# Reshaping an antibody against an AraC-like DNA-binding protein

Our starting design was an antibody Fv, set against several helices and the adjoining loops of an AraC-like DNA-binding protein from Bacteroidota.

The target, possibly one domain of the protein: MHIDDIKAVYAIKSRLQLNLNEPPNIALLAKEAHMSAPKLRKLFKQTFGKGVFEYYQSTRMQEAAQLLKEKRLTVSEAGYRLGFTNLSHFSRVFEQYMGMKPKKYQSQQ

The starting Fv: VH: QVQLQQPGTDLVKPGASVKLSCKASGYTFTDYDMHWVKQRPGQGLEWIGNINPDIGISNQNEKFKNKATLTVDKSSSTAYMHLSSLTSEDSAVYYCAIDSFSEGYWGQGTTLTVSS VL: DIVMTQSQKFMSTSVGDRVSVTCKASQNVYGSLAWYQQKPGQSPKALIYSNNRRFSGVPDRFTGSGSGTDFTLTISDVQSEDLTEYFCEQSYGSTQTFGGGTKLEIK

The predicted pose of the binder on its target:
């Protein structure tokens, strides 16, 4: 893997962590990294062990868990902050990554 | 058990407004978005929008931005859809619906007829 | 908006057959695909959520499959009550959208 490719892929990772309320645009990210979309997908998965969207989604769910743990926000507020306009979708994704529904998760903290 | 109660029919004049209701029971009202769906006779389903009853924020199909306004009354566990400036194009069945984690529930629908 | 396309408006089948209804999304919907059944004069009934999970009380002859943009509802051992209309829906986008519907008819 070329050193410039490694630097570009880490920059993309950092960008995903800053924008948790918007889904990643692979074409735009590839353009910013000066590589093709297929190349970005390949190198990101090789480097971090998961695809760009999967990394983004897992990071969102870790942040959601932290917000619920702090008990400042309702489940609705946490989902909304992370860019979900469908509460059932948020709940299903959260359970996929965390093993339980967000309301139950919060009550156990 | 979950129920979404809608009036069966409503008849209105062109140019008028109507407020359609959806009374929820059998679950915690603020736990789920309330969705509204339009279906014209013999046609498919068209999503109008949803409202999060906990935070009062709605998200709507742009097509209905100037037609429909979604609200909730938490104290009565009732969702409302206000339709304005009615035309014959608004004659349809209007459903409210929630999708809980493992169960999807739809109201029986209100048949709205806009006629002179 | 994410366009949901059910390319076949009508499909002919027989009781006891296996039939597959297809749905194509204009972009990835990331696991936010549902299927509904609607009989004439009735409200839609939820069948499948999250691509392939059955709602409570839905018979196991209904199976959802697919990911990304290409989705299939498969009905094994078709019953007479299954000869009605099916819609897919995506809930990933800010505007949720339905497919145009596929009506199963007796051949």
């Amino acid at each position: 893997m070329h050193i410039d490719d490694i630097k570009a892929v880490y920059a993309i990772k950092s960008r995903l962590q800053l924008n948790l309320n918007e889904p990643p645009n692979i074409a735009l990210l590839a353009k910013e990294a000066h590589m093709s979309a297929p190349k970005l997908r390949k190198l990101f998965k090789q480097t971090f062990g998961k695809g760009v969207f999967e990394y983004y989604q897992s990071t969102r769910m870790q942040e959601a868990a932290q917000l619920l743990k702090e008990k400042r926000l309702t489940v609705s507020e946490a989902g909304y902050r992370l860019g979900f306009t469908n509460l059932s979708h948020f709940s299903r994704v959260f359970e996929q990554y965390m093993g339980m529904k967000p309301k139950k998760y919060q009550s156990q903290q | 058990q979950v129920q979404l109660q809608q009036p069966g029919t409503d008849l209105v004049k062109p140019g008028a407004s109507v407020k359609l209701s959806c009374k929820a029971s059998g679950y915690t009202f603020t736990d789920y978005d309330m969705h509204w769906v339009k279906q014209r006779p013999g046609q498919g389903l068209e999503w109008i929008g949803n409202i999060n009853p906990d935070i009062g924020i709605s998200n709507q199909n742009e097509k209905f931005k100037n037609k429909a306004t979604l609200t909730v009354d938490k104290s009565s566990s009732t969702a409302y859809m206000h339709l304005s400036s009615l035309t014959s194009e608004d004659s349809a069945v209007y459903y409210c619906a929630i999708d809980s984690f493992s169960e999807g529930y739809w109201g029986q629908g209100t048949t709205l007829t806009v006629s002179s | 908006d994410i366009v949901m396309t059910q390319s076949q408006k009508f499909m002919s089948t027989s009781v006891g057959d296996r039939v597959s209804v297809t749905c194509k999304a204009s972009q990835n919907v990331y696991g936010s695909l549902a299927w509904y059944q609607q009989k004439p004069g009735q409200s839609p009934k939820a069948l499948i959520y999250s691509n392939n999970r059955r709602f409570s009380g839905v018979p196991d002859r209904f199976t959802g499959s697919g990911s990304g943009t290409d989705f299939t509802l498969t009905i094994s051992d078709v019953q007479s009550e299954d000869l009605t209309e099916y819609f897919c829906e995506q809930s990933y986008g800010s505007t949720q959208t339905f497919g145009g519907g596929t009506k199963l008819e007796i051949k």

Nothing was measured in a lab: both structures and outcomes came from a predictive model. I'll mark antibody residues HC or LC, for heavy or light chain, numbered sequentially along each. Unprefixed residues belong to the target.

In the middle of the site, HC N50 and HC D33 hydrogen-bonded to the backbone of T85 and L87. HC D31 and HC D99 formed salt bridges with K103 and R92. HC I55 and HC I57 lay against Y80, while LC Y30 and LC Y92 met F53.

## 1. LC S91V/Y92F

We begin in the third light-chain loop, where LC S91 grazed N86 and H89, and LC Y92 rested on F53. By the model, this candidate was far more likely to bind, and it became the running best.

The valine packed on H89, and the phenylalanine reached P23 as well as F53. Elsewhere, HC I55 met E77, and hydrogen bonds joined HC F101 to R92 and LC Q96 to N86. More nonpolar side chains probably suited this ring-rich patch, though we cannot divide the credit.

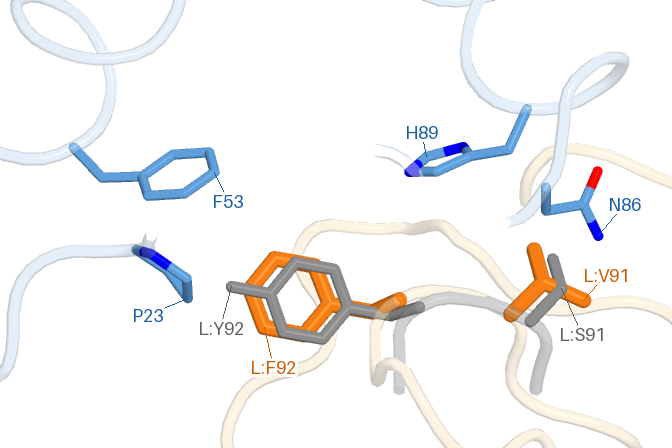
LC S91V/Y92F, with old side chains in gray, new ones in orange, and target P23, F53, N86 and H89 in blue. The close-ups each come from a single predicted structure, whose polar contacts are dashed; the text follows the consensus of the predictions, so the two can differ.

## 2. LC S94H

LC S94 only brushed T85. With histidine there, the design was about as likely to bind, by the model, so the serine stayed. The ring did pack on T85, and the light chain gained contacts with H89, but extra contact brought no evident benefit.

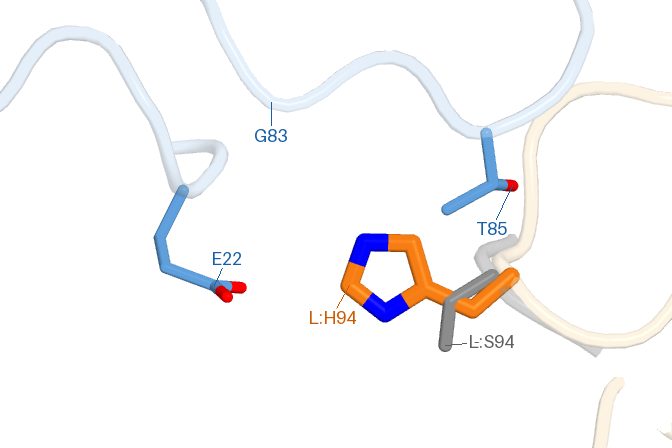
LC S94H beside target E22, G83 and T85.

## 3. HC I55A/N59Y

In the second heavy-chain loop, HC I55 leaned on E77 and Y80, and HC N59 on T85. The model judged this candidate less likely to bind, and it was dropped.

The tyrosine touched Y80 and T85, but the alanine merely skimmed S76, and HC D54 let go of T74 and S76. The isoleucine's bulk may have helped seat the loop.

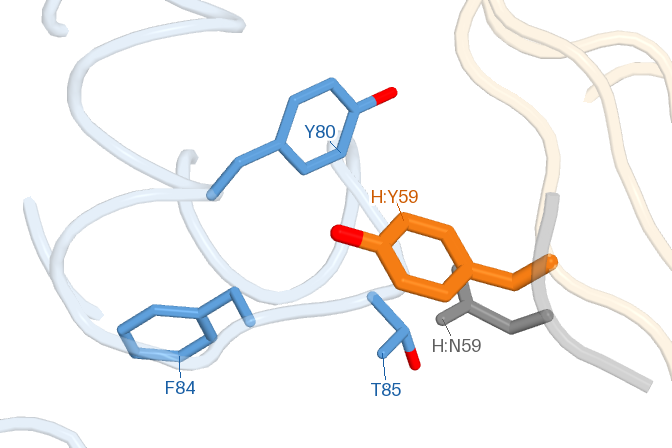
HC N59Y with target Y80, F84 and T85.

## 4. LC S94A/Q96S

Here LC S94, at the edge of T85, changed along with LC Q96, which hydrogen-bonded to N86. Binding became far less likely in the model, and neither replacement was kept.

The alanine made a backbone hydrogen bond to N86, but the new serine found no lasting partner. The heavy chain gained some contacts while losing others, including the bond from HC N50 to T85. Serine was perhaps too short to stand in for glutamine.

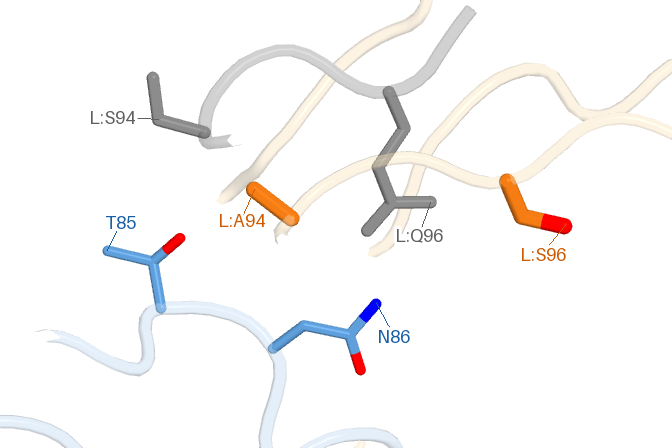
LC S94A/Q96S near target T85 and N86.

## 5. HC D33E

Now consider adding a single methylene to HC D33, which packed on L87 and bonded to its backbone. The candidate was far less likely to bind, by the model, and aspartate remained.

No reliable placement emerged, so we have no new contacts to read. Since the charge was unchanged, reach probably mattered: a backbone partner has little freedom to accommodate a longer side chain.

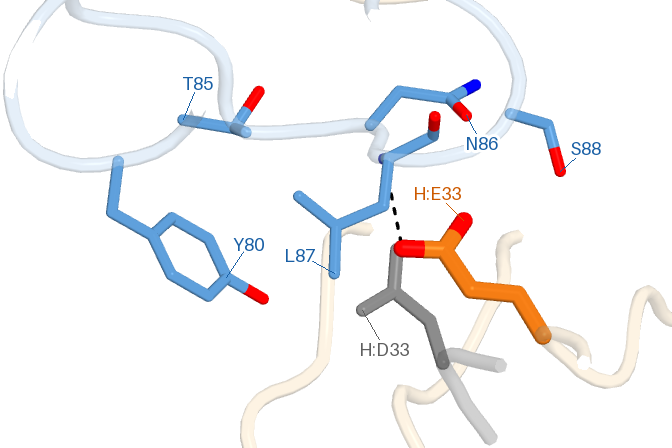
HC D33E among target Y80, T85, N86, L87 and S88.

## 6. LC Y30N/Y49N

Two tyrosines became asparagines: LC Y30, which lay on F53, and the framework residue LC Y49, which lay on R92. The model made this pair far less likely to bind, leaving the running best unchanged.

Neither asparagine held a steady contact. R92 also lost its salt bridge to HC D99 and its bond to HC F101, and N86 lost LC Q96. The rings may have supported neighbouring polar contacts besides supplying their own packing.

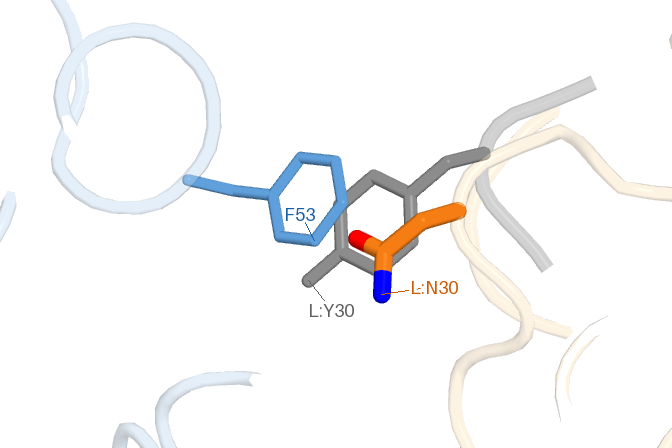
LC Y30N next to target F53.

## 7. LC V91S/T95P

LC V91, packed against H89, went back to serine, while LC T95, with no stable target contact, became proline. This candidate was predicted far less likely to bind and was set aside.

The serine only grazed N86 and H89, and LC F92 lost P23, among other losses. That fits a useful role for valine, although proline could also have distorted the loop.

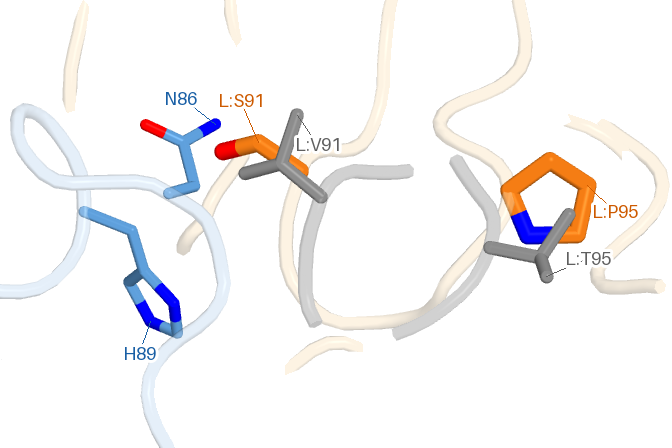
LC V91S/T95P with target N86 and H89.

## 8. HC F101I/LC Q96P

HC F101 lay across S91, R92 and K101, with a backbone hydrogen bond to R92, and LC Q96 bonded to N86. Replacing both left the design far less likely to bind, by the model, so both stayed.

The model could not settle on a binding arrangement. Proline lacks glutamine's side-chain amide, and isoleucine branches close to the backbone; either might have upset its loop.

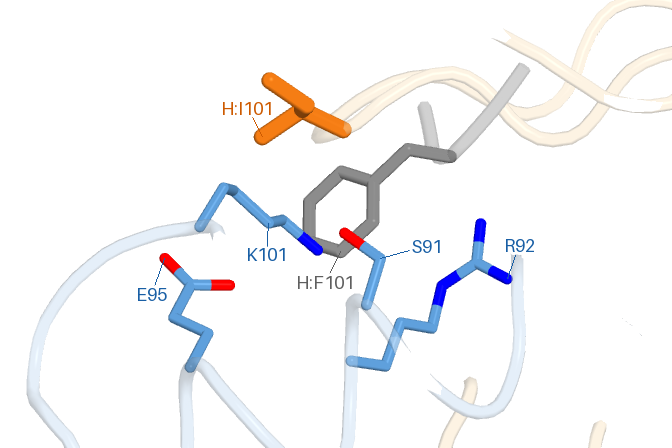
HC F101I beside target S91, R92, E95 and K101.

## 9. HC Y32M/I57D

HC Y32 lightly touched L87 and S88, while HC I57 packed against Y80. In the prediction, this candidate was far less likely to bind, and it went no further.

Its position on the target was uncertain. A charge against the Y80 ring was plausibly costly, but the lost tyrosine may have mattered too.

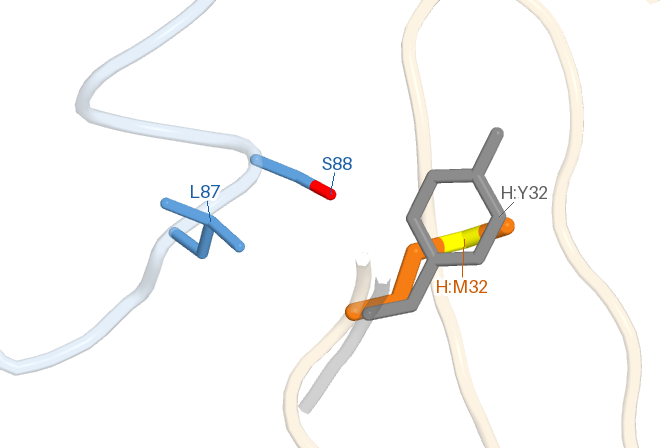
HC Y32M laid onto the earlier design's pose, near target L87 and S88.

## 10. HC D31E/LC Y30K

HC D31 made the salt bridge to K103, and LC Y30 covered F53. The model found the altered design less likely to bind, and the running best stood.

The antibody shifted on the target. The glutamate lost the bridge and just brushed L87, while the lysine had no steady partner. Keeping the negative charge was apparently not enough to hold K103, though losing the ring may have driven the shift.

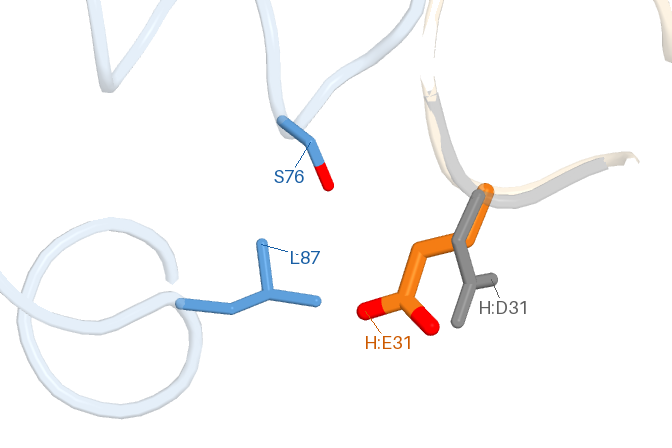
HC D31E near target S76 and L87, with the old binder laid onto the new pose.

## 11. HC N50G/LC F55R

HC N50 bonded to the T85 backbone, and LC F55 sat at the fringe of R92. This pair was far less likely to bind, by the model, and was discarded.

There was no dependable pose to inspect. Glycine removed a hydrogen-bonding side chain, and arginine may have put positive charge near R92; either could account for the result.

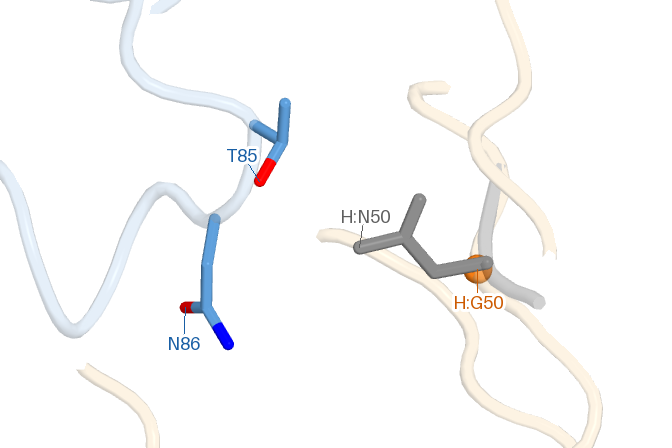
HC N50G with target T85 and N86.

## 12. HC D54E/F101Q

HC D54 hydrogen-bonded to T74 and S76, and HC F101, as we saw, lay over S91, R92 and K101. The model rated this candidate more likely to bind, and both replacements entered the running best.

The glutamate kept the S76 bond and packed on T74. The glutamine retained the backbone bond to R92, packed on S88 and R92, and added hydrogen bonds to S91 and K101. An amide seems well matched to that polar patch, but neither replacement was tried alone.

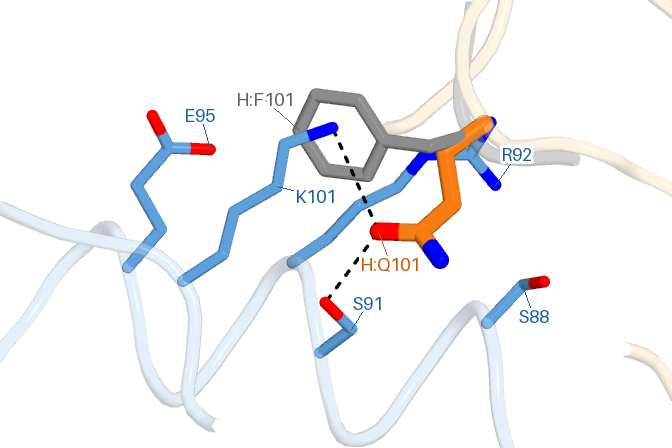
HC F101Q among target S88, S91, R92, E95 and K101.

## 13. HC I57F

We return to HC I57, resting on Y80, this time with phenylalanine as its replacement. Binding was more likely, by the model, and this became the running best.

The phenylalanine still packed on Y80, and HC N59 gained a hydrogen bond to the T85 backbone. A broader aromatic face probably fitted the tyrosine better and helped settle the loop.

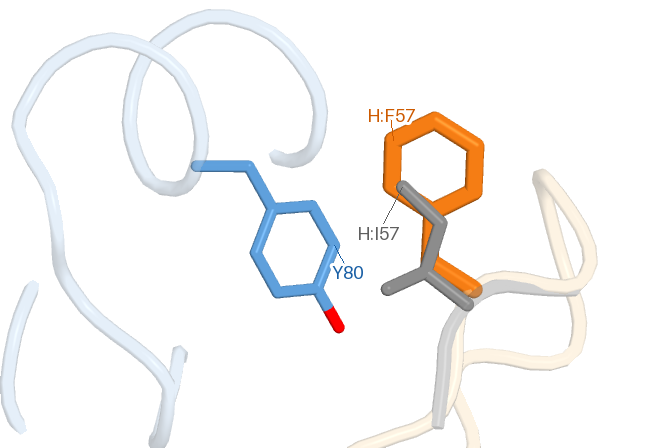
HC I57F against target Y80.

## 14. HC D33G/N50Y

HC D33 and HC N50 held the target backbone at L87 and T85. With both replaced, the design was predicted far less likely to bind and was not kept.

The model could not place it with confidence. Removing one side chain while enlarging the other probably spoiled the fit around this stretch of backbone.

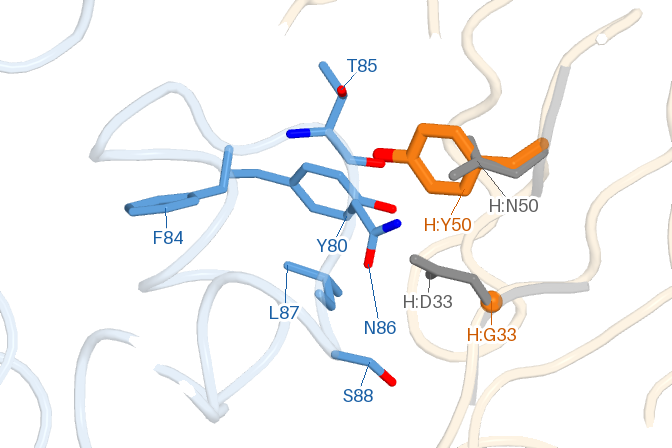
HC D33G/N50Y laid onto the earlier design's pose, with target Y80 and F84 through S88.

## 15. HC N50V/LC V91N

This candidate traded an amide and a nonpolar side chain between HC N50, bonded to T85, and LC V91, packed on H89. It came out far less likely to bind in the model, and the running best held.

Each new residue made only glancing contact with the old partner, and the T85 backbone bonds from HC N59 and LC S94 disappeared. Each site seems to have preferred its previous chemistry, though their effects cannot be separated.

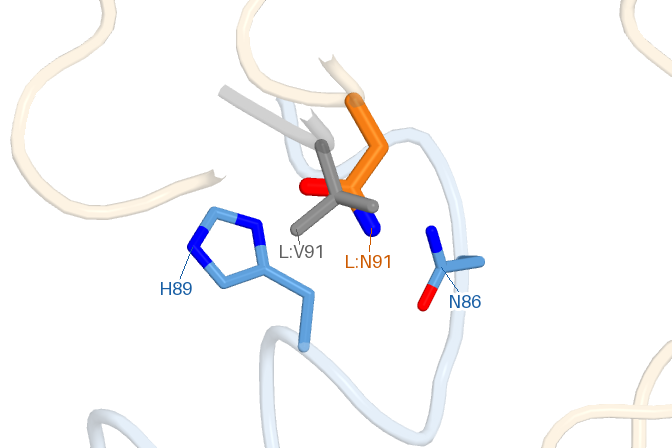
LC V91N near target N86 and H89.

## 16. LC Y30N/S32A

LC Y30 lay on F53, and LC S32 by now hydrogen-bonded to H89. By the model, these replacements made binding far less likely, so neither was carried forward.

Both new residues still touched the same partners, and LC V91 gained N86. The missing ring and hydrogen bond may have mattered, but the contacts hardly explain so large a drop.

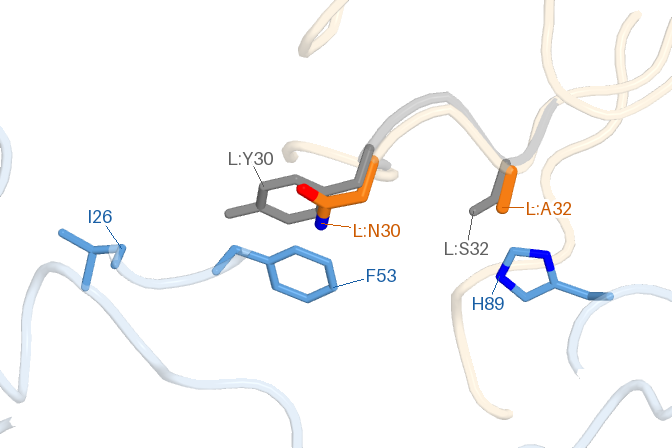
LC Y30N/S32A with target I26, F53 and H89.

## 17. HC N50Y

Here HC N50, the partner of the T85 backbone, changed on its own. The candidate was far less likely to bind, by the model, and asparagine stayed.

The tyrosine kept the backbone bond and even packed on Y80 and T85. But HC D33 lost its packing on L87, and HC N59 lost its hold on T85. The larger ring probably crowded its neighbours.

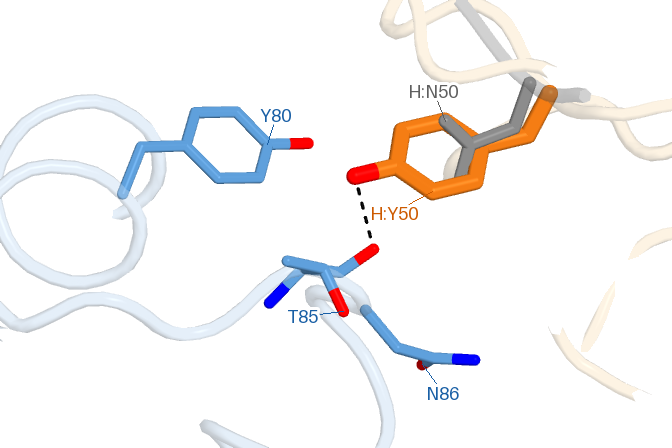
HC N50Y beside target Y80, T85 and N86.

## What this target wants from a binder

The best design was candidate 13, carrying LC S91V/Y92F and HC D54E/I57F/F101Q. By the model, it was far more likely to bind than the start, and its interface was confidently predicted.

Its sequence: VH: QVQLQQPGTDLVKPGASVKLSCKASGYTFTDYDMHWVKQRPGQGLEWIGNINPEIGFSNQNEKFKNKATLTVDKSSSTAYMHLSSLTSEDSAVYYCAIDSQSEGYWGQGTTLTVSS VL: DIVMTQSQKFMSTSVGDRVSVTCKASQNVYGSLAWYQQKPGQSPKALIYSNNRRFSGVPDRFTGSGSGTDFTLTISDVQSEDLTEYFCEQVFGSTQTFGGGTKLEIK

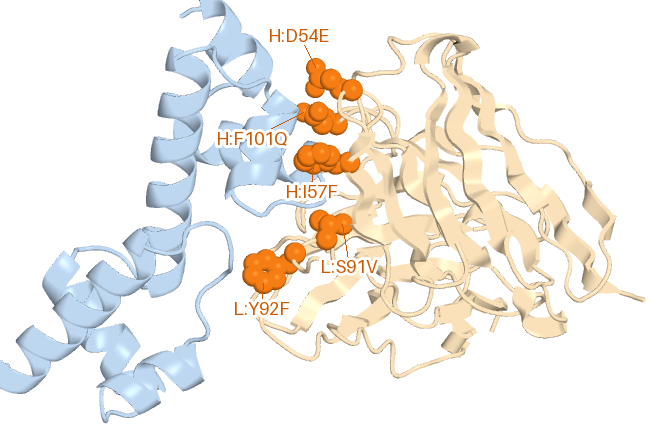
The whole final complex, with the target in pale blue, the binder in pale orange, and side chains that differ from the start as orange spheres.

At the centre, the predictions favored polar side chains of closely matched length: HC D33 and HC N50 on the backbone of L87 and T85, supported by HC N59 on T85 and LC Q96 on N86. Around them, they favored nonpolar and aromatic packing, with HC I55 and HC F57 on Y80, LC Y30 and LC F92 on F53, LC V91 on H89, and LC Y49 along R92.

The favored design also met K103 and R92 with the acids HC D31 and HC D99. It offered hydrogen bonds from HC E54 to S76, from LC S32 to H89, and from HC Q101 to S91 and K101.

The clearest things to avoid were lengthening HC D33 and putting a bulky ring at HC N50. Paired replacements also argued, less directly, against removing the contacting tyrosines at LC 30 and LC 49, shrinking or charging the side chains on Y80, and putting proline in the third light-chain loop. In these predictions, a new contact seldom made up for disturbing those already in place.